Side-chain edits in a minibinder against a Nitratireductor outer membrane lipoprotein

The target was an outer membrane lipoprotein from Nitratireductor, possibly a single domain of it. Its site combined nonpolar strand residues with polar and charged groups on strands and loops. All structures and binding outcomes described here were computed predictions, not experimental measurements.

Target: MPDGGGQRAARQTGVEGQWMGTDGVAVSTLQGGRFSSRAVETGEVLTEGSYSHRGAQTIDLSFYSLKSQRQTSATCLLASSDRMNCTLANGTNFVLTRTSGVS

Starting binder: MSLKEEYEKIKKKLDKIYDINGLVYYLGNFSSQSEKDLKEILKILGIEEDYDKMSKSELRKKIFRTIMEMDKAKEELEKKLQ

Predicted structure:
Amino acid sequence: MPDGGGQRAARQTGVEGQWMGTDGVAVSTLQGGRFSSRAVETGEVLTEGSYSHRGAQTIDLSFYSLKSQRQTSATCLLASSDRMNCTLANGTNFVLTRTSGVS
Amino acid sequence: MSLKEEYEKIKKKLDKIYDINGLVYYLGNFSSQSEKDLKEILKILGIEEDYDKMSKSELRKKIFRTIMEMDKAKEELEKKLQ
């Protein structure tokens, strides 16, 4: 089946790619089952971890904070190609927005 | 104050902040914090008066930068204590 989505490569779908938090200070990268985040201003890595699919549009994140040496998890729903709605294990909700494109 | 005491003071403040919001902070989502928790973080950082002086977006960025500066200062003290 020639589905042009993957061959176009110009538009990211699914969870892979780069994602910005709502404060604009940290960017998360999801690629190949690996998760990390880093500070926008310094490039310093803040977290490392992994993700796995729970369903077609749902992932489980597991990550470790390098600064605080703490482990946690979250579940994220891919609400659109550019938005994930996430919930930490403690019930706190947060949003990730795809950071993509060139001007 | 000795270098060790200075290090422990910074570490204690950072640990308190990480207990409140370290993981949301590392994903850049302070906007998900309650007003109570946000004000507590500002108090620990010593900038509580800034709450009413700037937009919430600017305030969250200032919190992030202040924590990053404190982490750097802690790391530098750690090296001197080795």

The 82-residue binder met the site through helix 1, the following loop and helix 4. Each variant edited the reference, meaning the best binder so far, and was compared with it.

The first variant was Y26H+K36E+S57L. Binder Y26 had hydrogen-bonded through its backbone to target S37 and rested against L46, T47, S65 and K67, while binder K36 and S57 had no lasting partners. The edits were expected to help and formed the new reference. H26 kept the target S37 bond and T47 contact, E36 remained unengaged, and L57 reached target D23. That added packing may have contributed, though no edit was isolated.

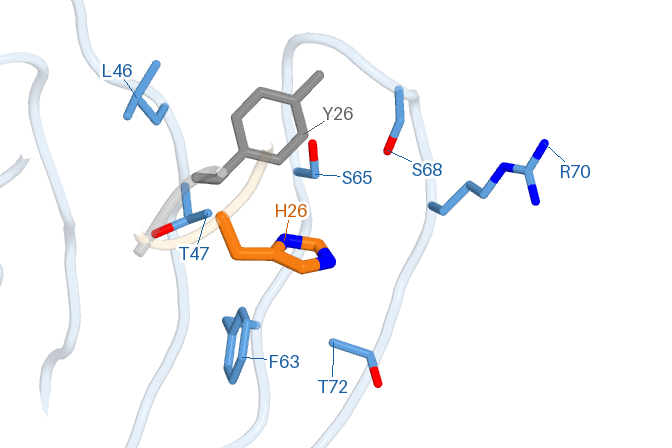
Y26H beside target L46, T47 and S65, with the old side chain gray, the new one orange and target residues blue. Each close-up shows one of several predicted models, with close polar atoms joined by dashes; the text counts only contacts that most of the models share.

In N29H+K61E+F64E, binder N29 had bonded to target T22 and the V95 backbone and touched F94. Binder K61 had met target V25, and F64 had covered V25, A39 and L46. This set was expected to hurt greatly. No reliable bound arrangement emerged; placing acids against a nonpolar patch was one plausible cause.

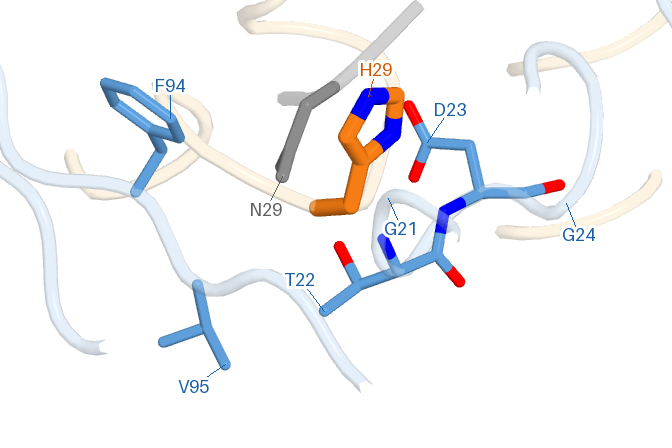
N29H near target T22, F94 and V95, with the variant overlaid on the earlier design's pose.

L23P+L27K+N29I replaced binder L23, then without a steady partner, L27, which lay against target F35 and F94, and N29, with its bonds to target T22 and V95. The combination was expected to hurt severely, and the binder could not be placed with confidence. Burying lysine among aromatic rings would be costly, although proline or the loss of the amide could also have mattered.

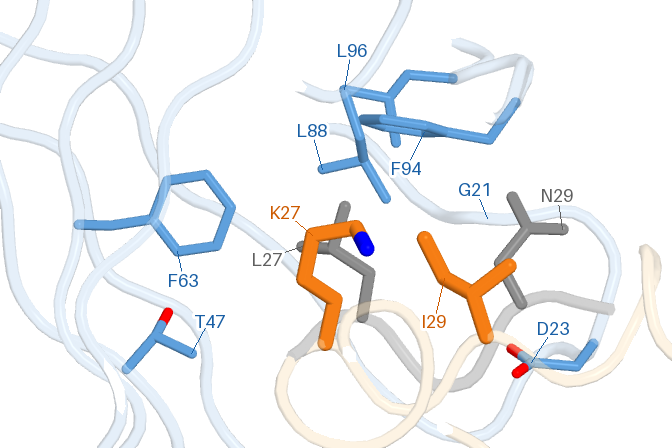
L27K and N29I near target D23, F63 and F94.

R60H+R65K+M68W altered helix 4, where R60 and R65 had formed salt bridges with target D23 and E41, respectively, and M68 had touched target L46. Together the edits were expected to hurt badly. H60 hydrogen-bonded to target D23 and K65 kept its bridge, but W68 lay against target T42, E44 and K67 instead of L46. The bulky ring may have fitted poorly.

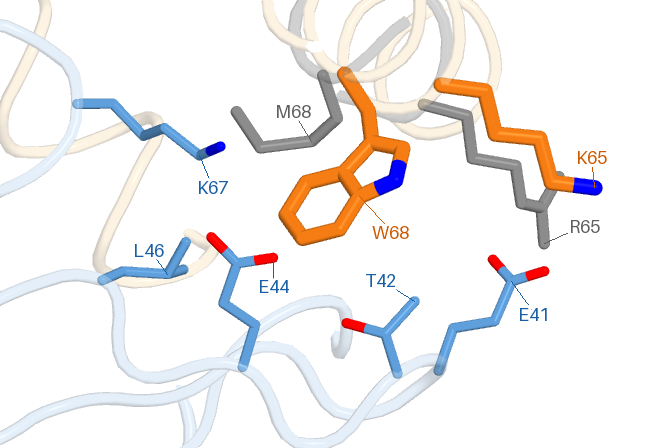
M68W and R65K with target E41, E44, L46 and K67.

Y18L+R60S+F64M changed binder Y18, which had leaned on target S68 and R70, R60, paired with target D23, and F64, spanning target V25, A39 and L46. The variant was expected to hurt. L18 kept both partners and S60 hydrogen-bonded to target D23, but M64 retained only target V25. Reduced nonpolar coverage offered a possible explanation.

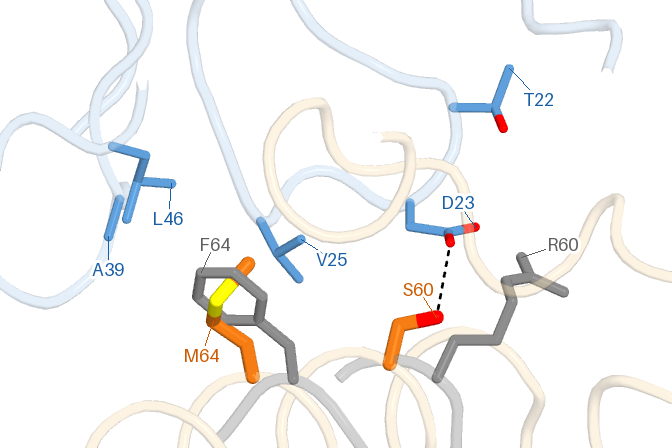
F64M and R60S with target D23, V25, A39 and L46.

L57D replaced the leucine resting on target D23. This edit was expected to hurt. D57 found no steady partner, and binder R60 lost its salt bridge to target D23. Repulsion between the aspartates may have pushed this part of the helix away.

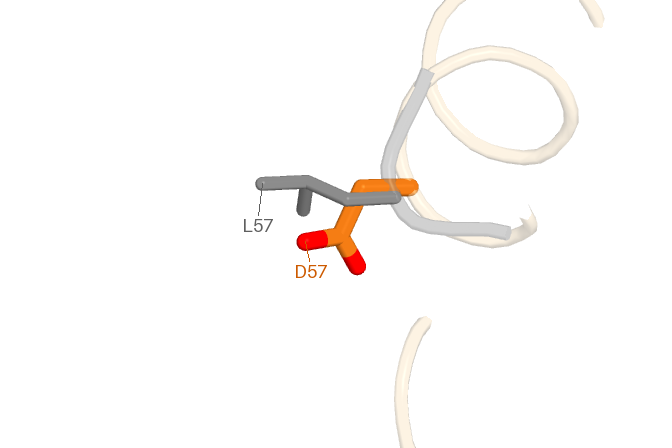
L57D, with the old binder overlaid on the new pose and no target residue close enough to draw.

F30G removed the ring from a residue that had engaged target D23 only by a backbone hydrogen bond. It was expected to help and was carried forward. G30 kept that bond, while binder N21 gained bonds to target N90 and T92, and binder N29 to the target T22 backbone. Glycine's flexibility probably let the loop settle, despite a lost salt bridge between binder D15 and target R70.

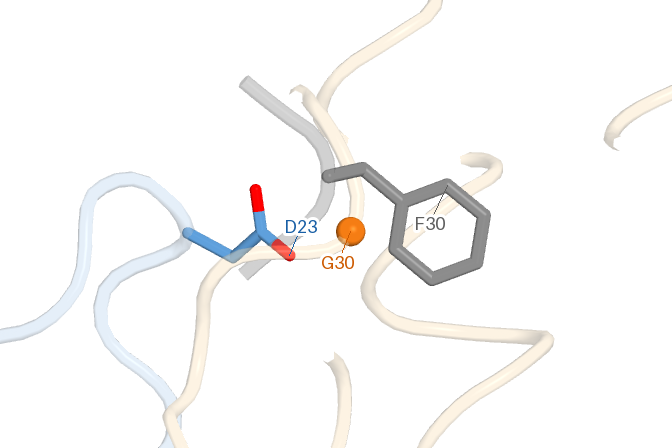
F30G beside target D23.

Before N21T+L23D+G30L, binder N21 had bonded to target N90 and T92, L23 had touched target S65 and T72, and G30 had its backbone bond to target D23. These edits were expected to hurt. T21 made no lasting contact, binder D23 bonded to target S68, and L30 kept the backbone bond. Partial burial of an acid or a stiffer loop could have been responsible.

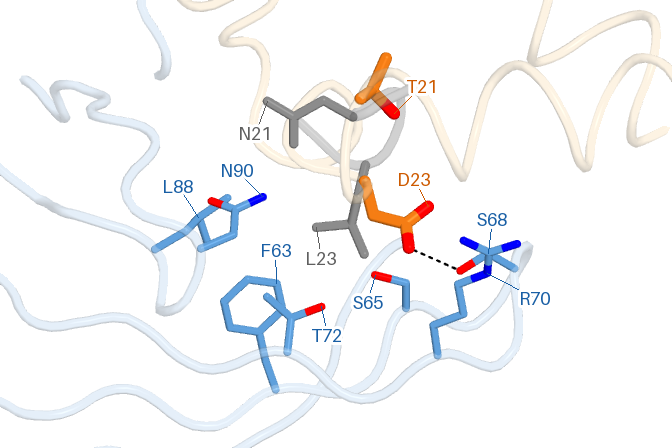
L23D and N21T near target S65, S68, T72 and N90.

Y18W+H26I+F64K involved binder Y18, against target S68 and R70; H26, bonded to target S37 and S65 and touching L46; and F64, over target V25, A39 and L46. The set was expected to hurt substantially, and no dependable complex was obtained. Isoleucine cannot make histidine's side-chain bonds, and lysine likely suited the nonpolar patch poorly.

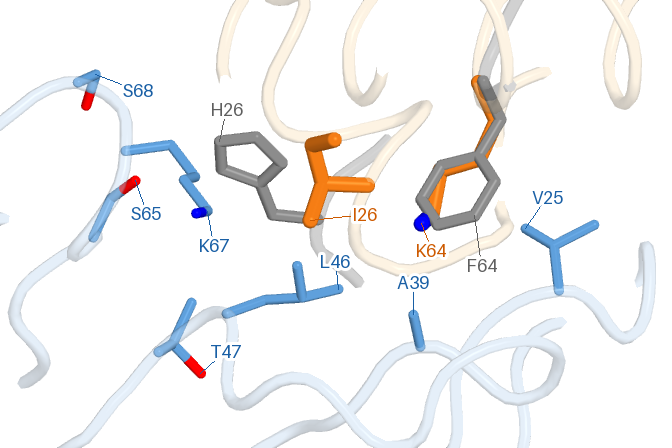
H26I and F64K near target V25, A39, L46 and S65.

In E6R+N21T+R60G, binder E6 had no steady partner, N21 had bonded to target N90 and T92, and R60 had paired with target D23. The variant was expected to help and became the reference. R6 stayed unengaged, T21 grazed target L88 and N90, and G60 grazed target D23. Elsewhere, binder D15 regained its bridge to target R70 and V24 met target L88. These contacts did not clearly explain the gain, but the outcome suggested that neither N21 nor R60 was essential.

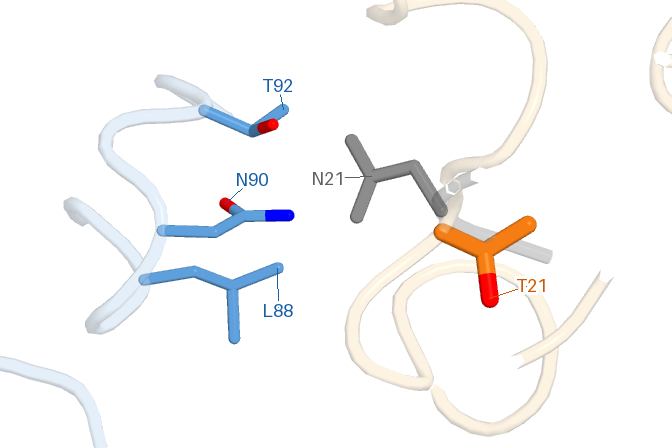
N21T near target L88, N90 and T92.

V24Q substituted the valine lying against target L88. The change was expected to hurt considerably. Q24 touched target L88 and T92, but binder S32, R65 and M68 lost target F94, E41 and L46, respectively. A longer, polar side chain in this nonpolar spot may have shifted the whole binder.

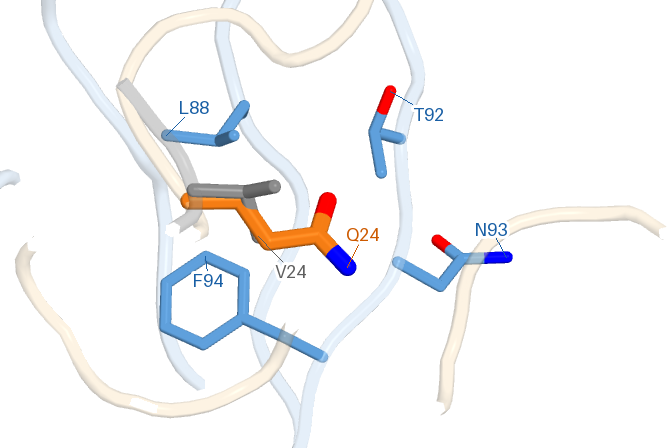
V24Q with target L88, T92 and F94.

Y25M changed a loop residue with no persistent target contact. It was expected to make little difference, so the reference stood. M25 was equally unengaged, consistent with a position outside the interface.

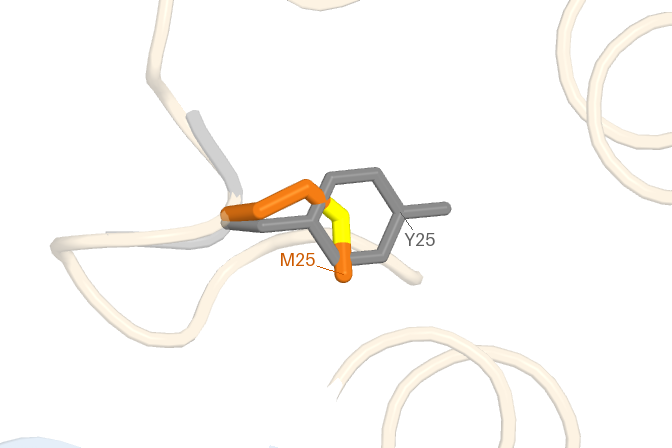
Y25M, with no target residue near enough to draw.

S32P replaced a serine touching target F94. Proline here was expected to hurt sharply. That contact disappeared, as did the bonds from binder S31 to target D23, although binder Q33 reached target T92 and N93. The rigid ring probably distorted this end of the loop.

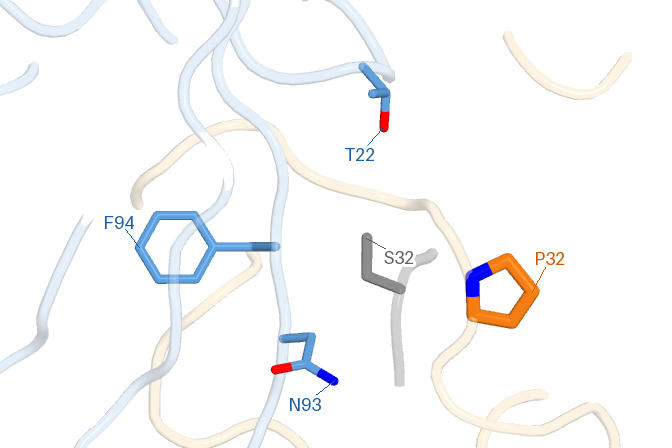
S32P near target T22, N93 and F94.

L23N edited a leucine that by then lay against target F63, S65, R70 and T72. It was expected to help, and the reference was updated. N23 still touched target S65 and hydrogen-bonded to S68, T72 and the R70 backbone, while the binder G22 backbone also bonded to target T72. A short neutral amide, both donor and acceptor, apparently matched these polar groups better than leucine.

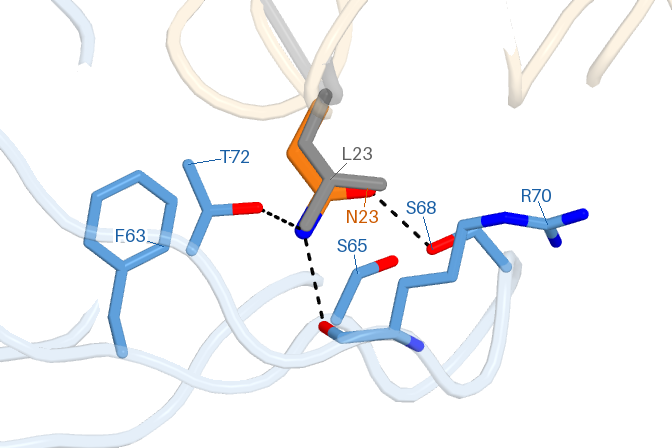
L23N among target S65, S68, R70 and T72.

Y18I exchanged the aromatic ring resting on target S68 and R70. This was expected to hurt heavily. I18 kept both partners, but binder N23 lost target S65 and the R70 backbone bond, and binder H26 also lost its packing against target S65. Tyrosine's flat ring may have steadied the target loop better than a branched side chain.

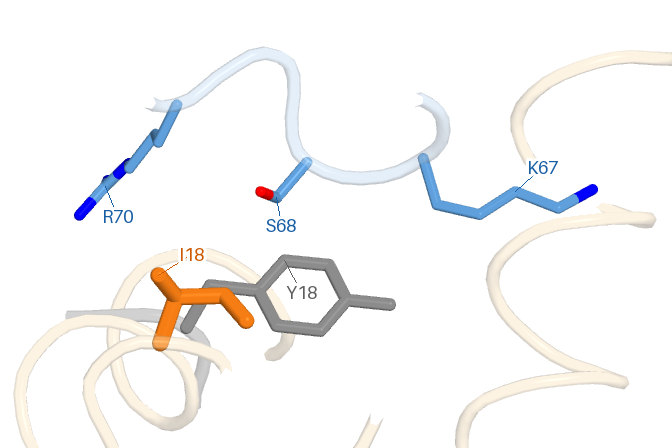
Y18I beside target K67, S68 and R70.

G22N added a side chain where the binder backbone had bonded to target T72. The edit was expected neither to help nor to hurt appreciably and was not retained. N22 bonded to target T72 and touched N90, seemingly an even trade.

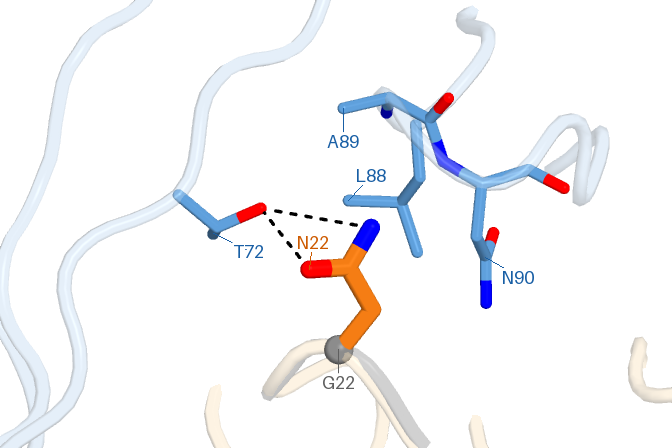
G22N near target T72, L88 and N90.

In D15Y+G28K+G30Y, binder D15 had formed a salt bridge with target R70, G28 had paired backbone to backbone with target T22 and D23, and G30 had bonded to target D23. The variant was expected to hurt greatly and yielded no trustworthy placement. Large side chains may have obstructed the close backbone approach, and tyrosine could not keep the salt bridge.

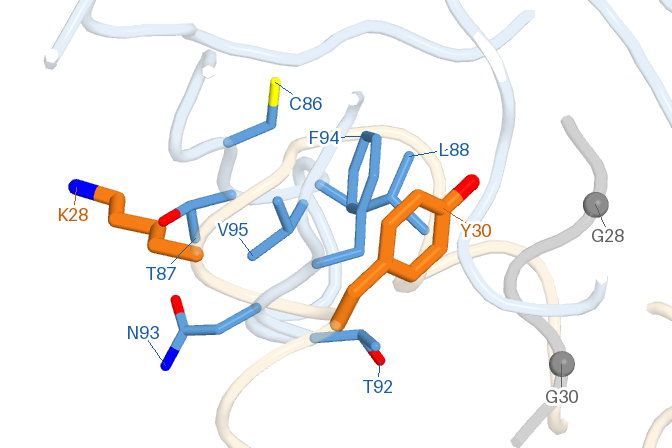
G28K and G30Y with target L88, T92, N93 and F94, the variant overlaid on the earlier design's pose.

N23E replaced the amide bonded to target S68, T72 and the R70 backbone. The substitution was expected to hurt. Of those bonds, E23 kept only the one to target S68, and it touched target R70 without forming a salt bridge. Glutamate was probably too long and, lacking a side-chain donor, unable to reproduce the network.

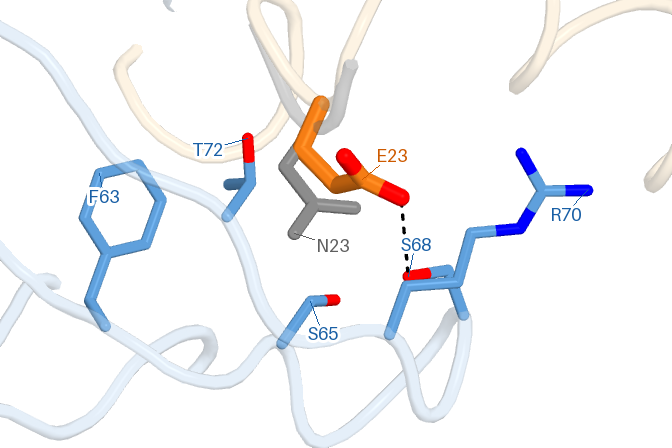
N23E among target S65, S68, R70 and T72.

L27F+N29P+S32M changed binder L27, seated on target F35, F63 and F94; N29, bonded to target T22 and touching G21 and F94; and S32, also against target F94. Jointly they were expected to hurt a great deal. F27 kept the aromatic partners and added target L96 and a backbone bond to G21, but P29 only brushed target D23 and V25, and M32 scarcely reached target N93. Disruption of the loop may have outweighed the extra packing.

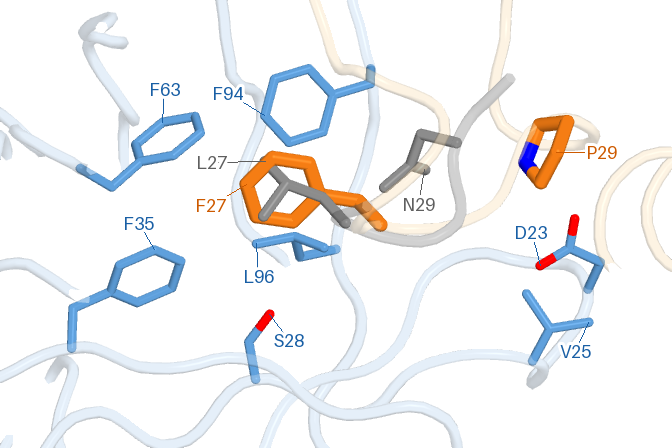
L27F and N29P with target D23, F35, F63, F94 and L96.

The best design overall was the L23N variant, carrying E6R+N21T+L23N+Y26H+F30G+K36E+S57L+R60G relative to the start. It was predicted to bind far better than the starting binder, with a confidently modelled interface.

Final binder: MSLKERYEKIKKKLDKIYDITGNVYHLGNGSSQSEEDLKEILKILGIEEDYDKMSKLELGKKIFRTIMEMDKAKEELEKKLQ

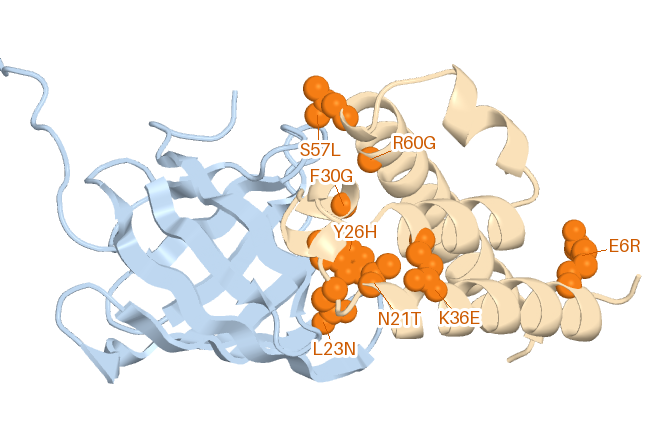
The final complex, with the target pale blue, the binder pale orange and side chains differing from the start as orange spheres.

The predictions favored a binder loop combining compact nonpolar anchors with close hydrogen bonding. Single edits supported valine at binder position 24 against target L88, asparagine at 23 among target S68, R70 and T72, glycine at 30 beside target D23, and tyrosine at 18 against target S68 and R70. Binder positions 22 and 25 tolerated the substitutions tried.

Evidence from combined edits was less specific. It favored keeping binder L27 on target F35, F63 and F94, binder G28 and N29 along target G21 to D23, binder H26 by target S37 and S65, and binder F64 and M68 over the patch formed by target V25 and L46. Binder D15 and D19 complemented target R70 in the final model, as binder E75 did target K67. The predictions disfavored acids at binder positions 23 and 57, glutamine at 24 and proline at 32, and, less directly, charges at 27 or 64 and bulky replacements for the glycines at 28 and 30.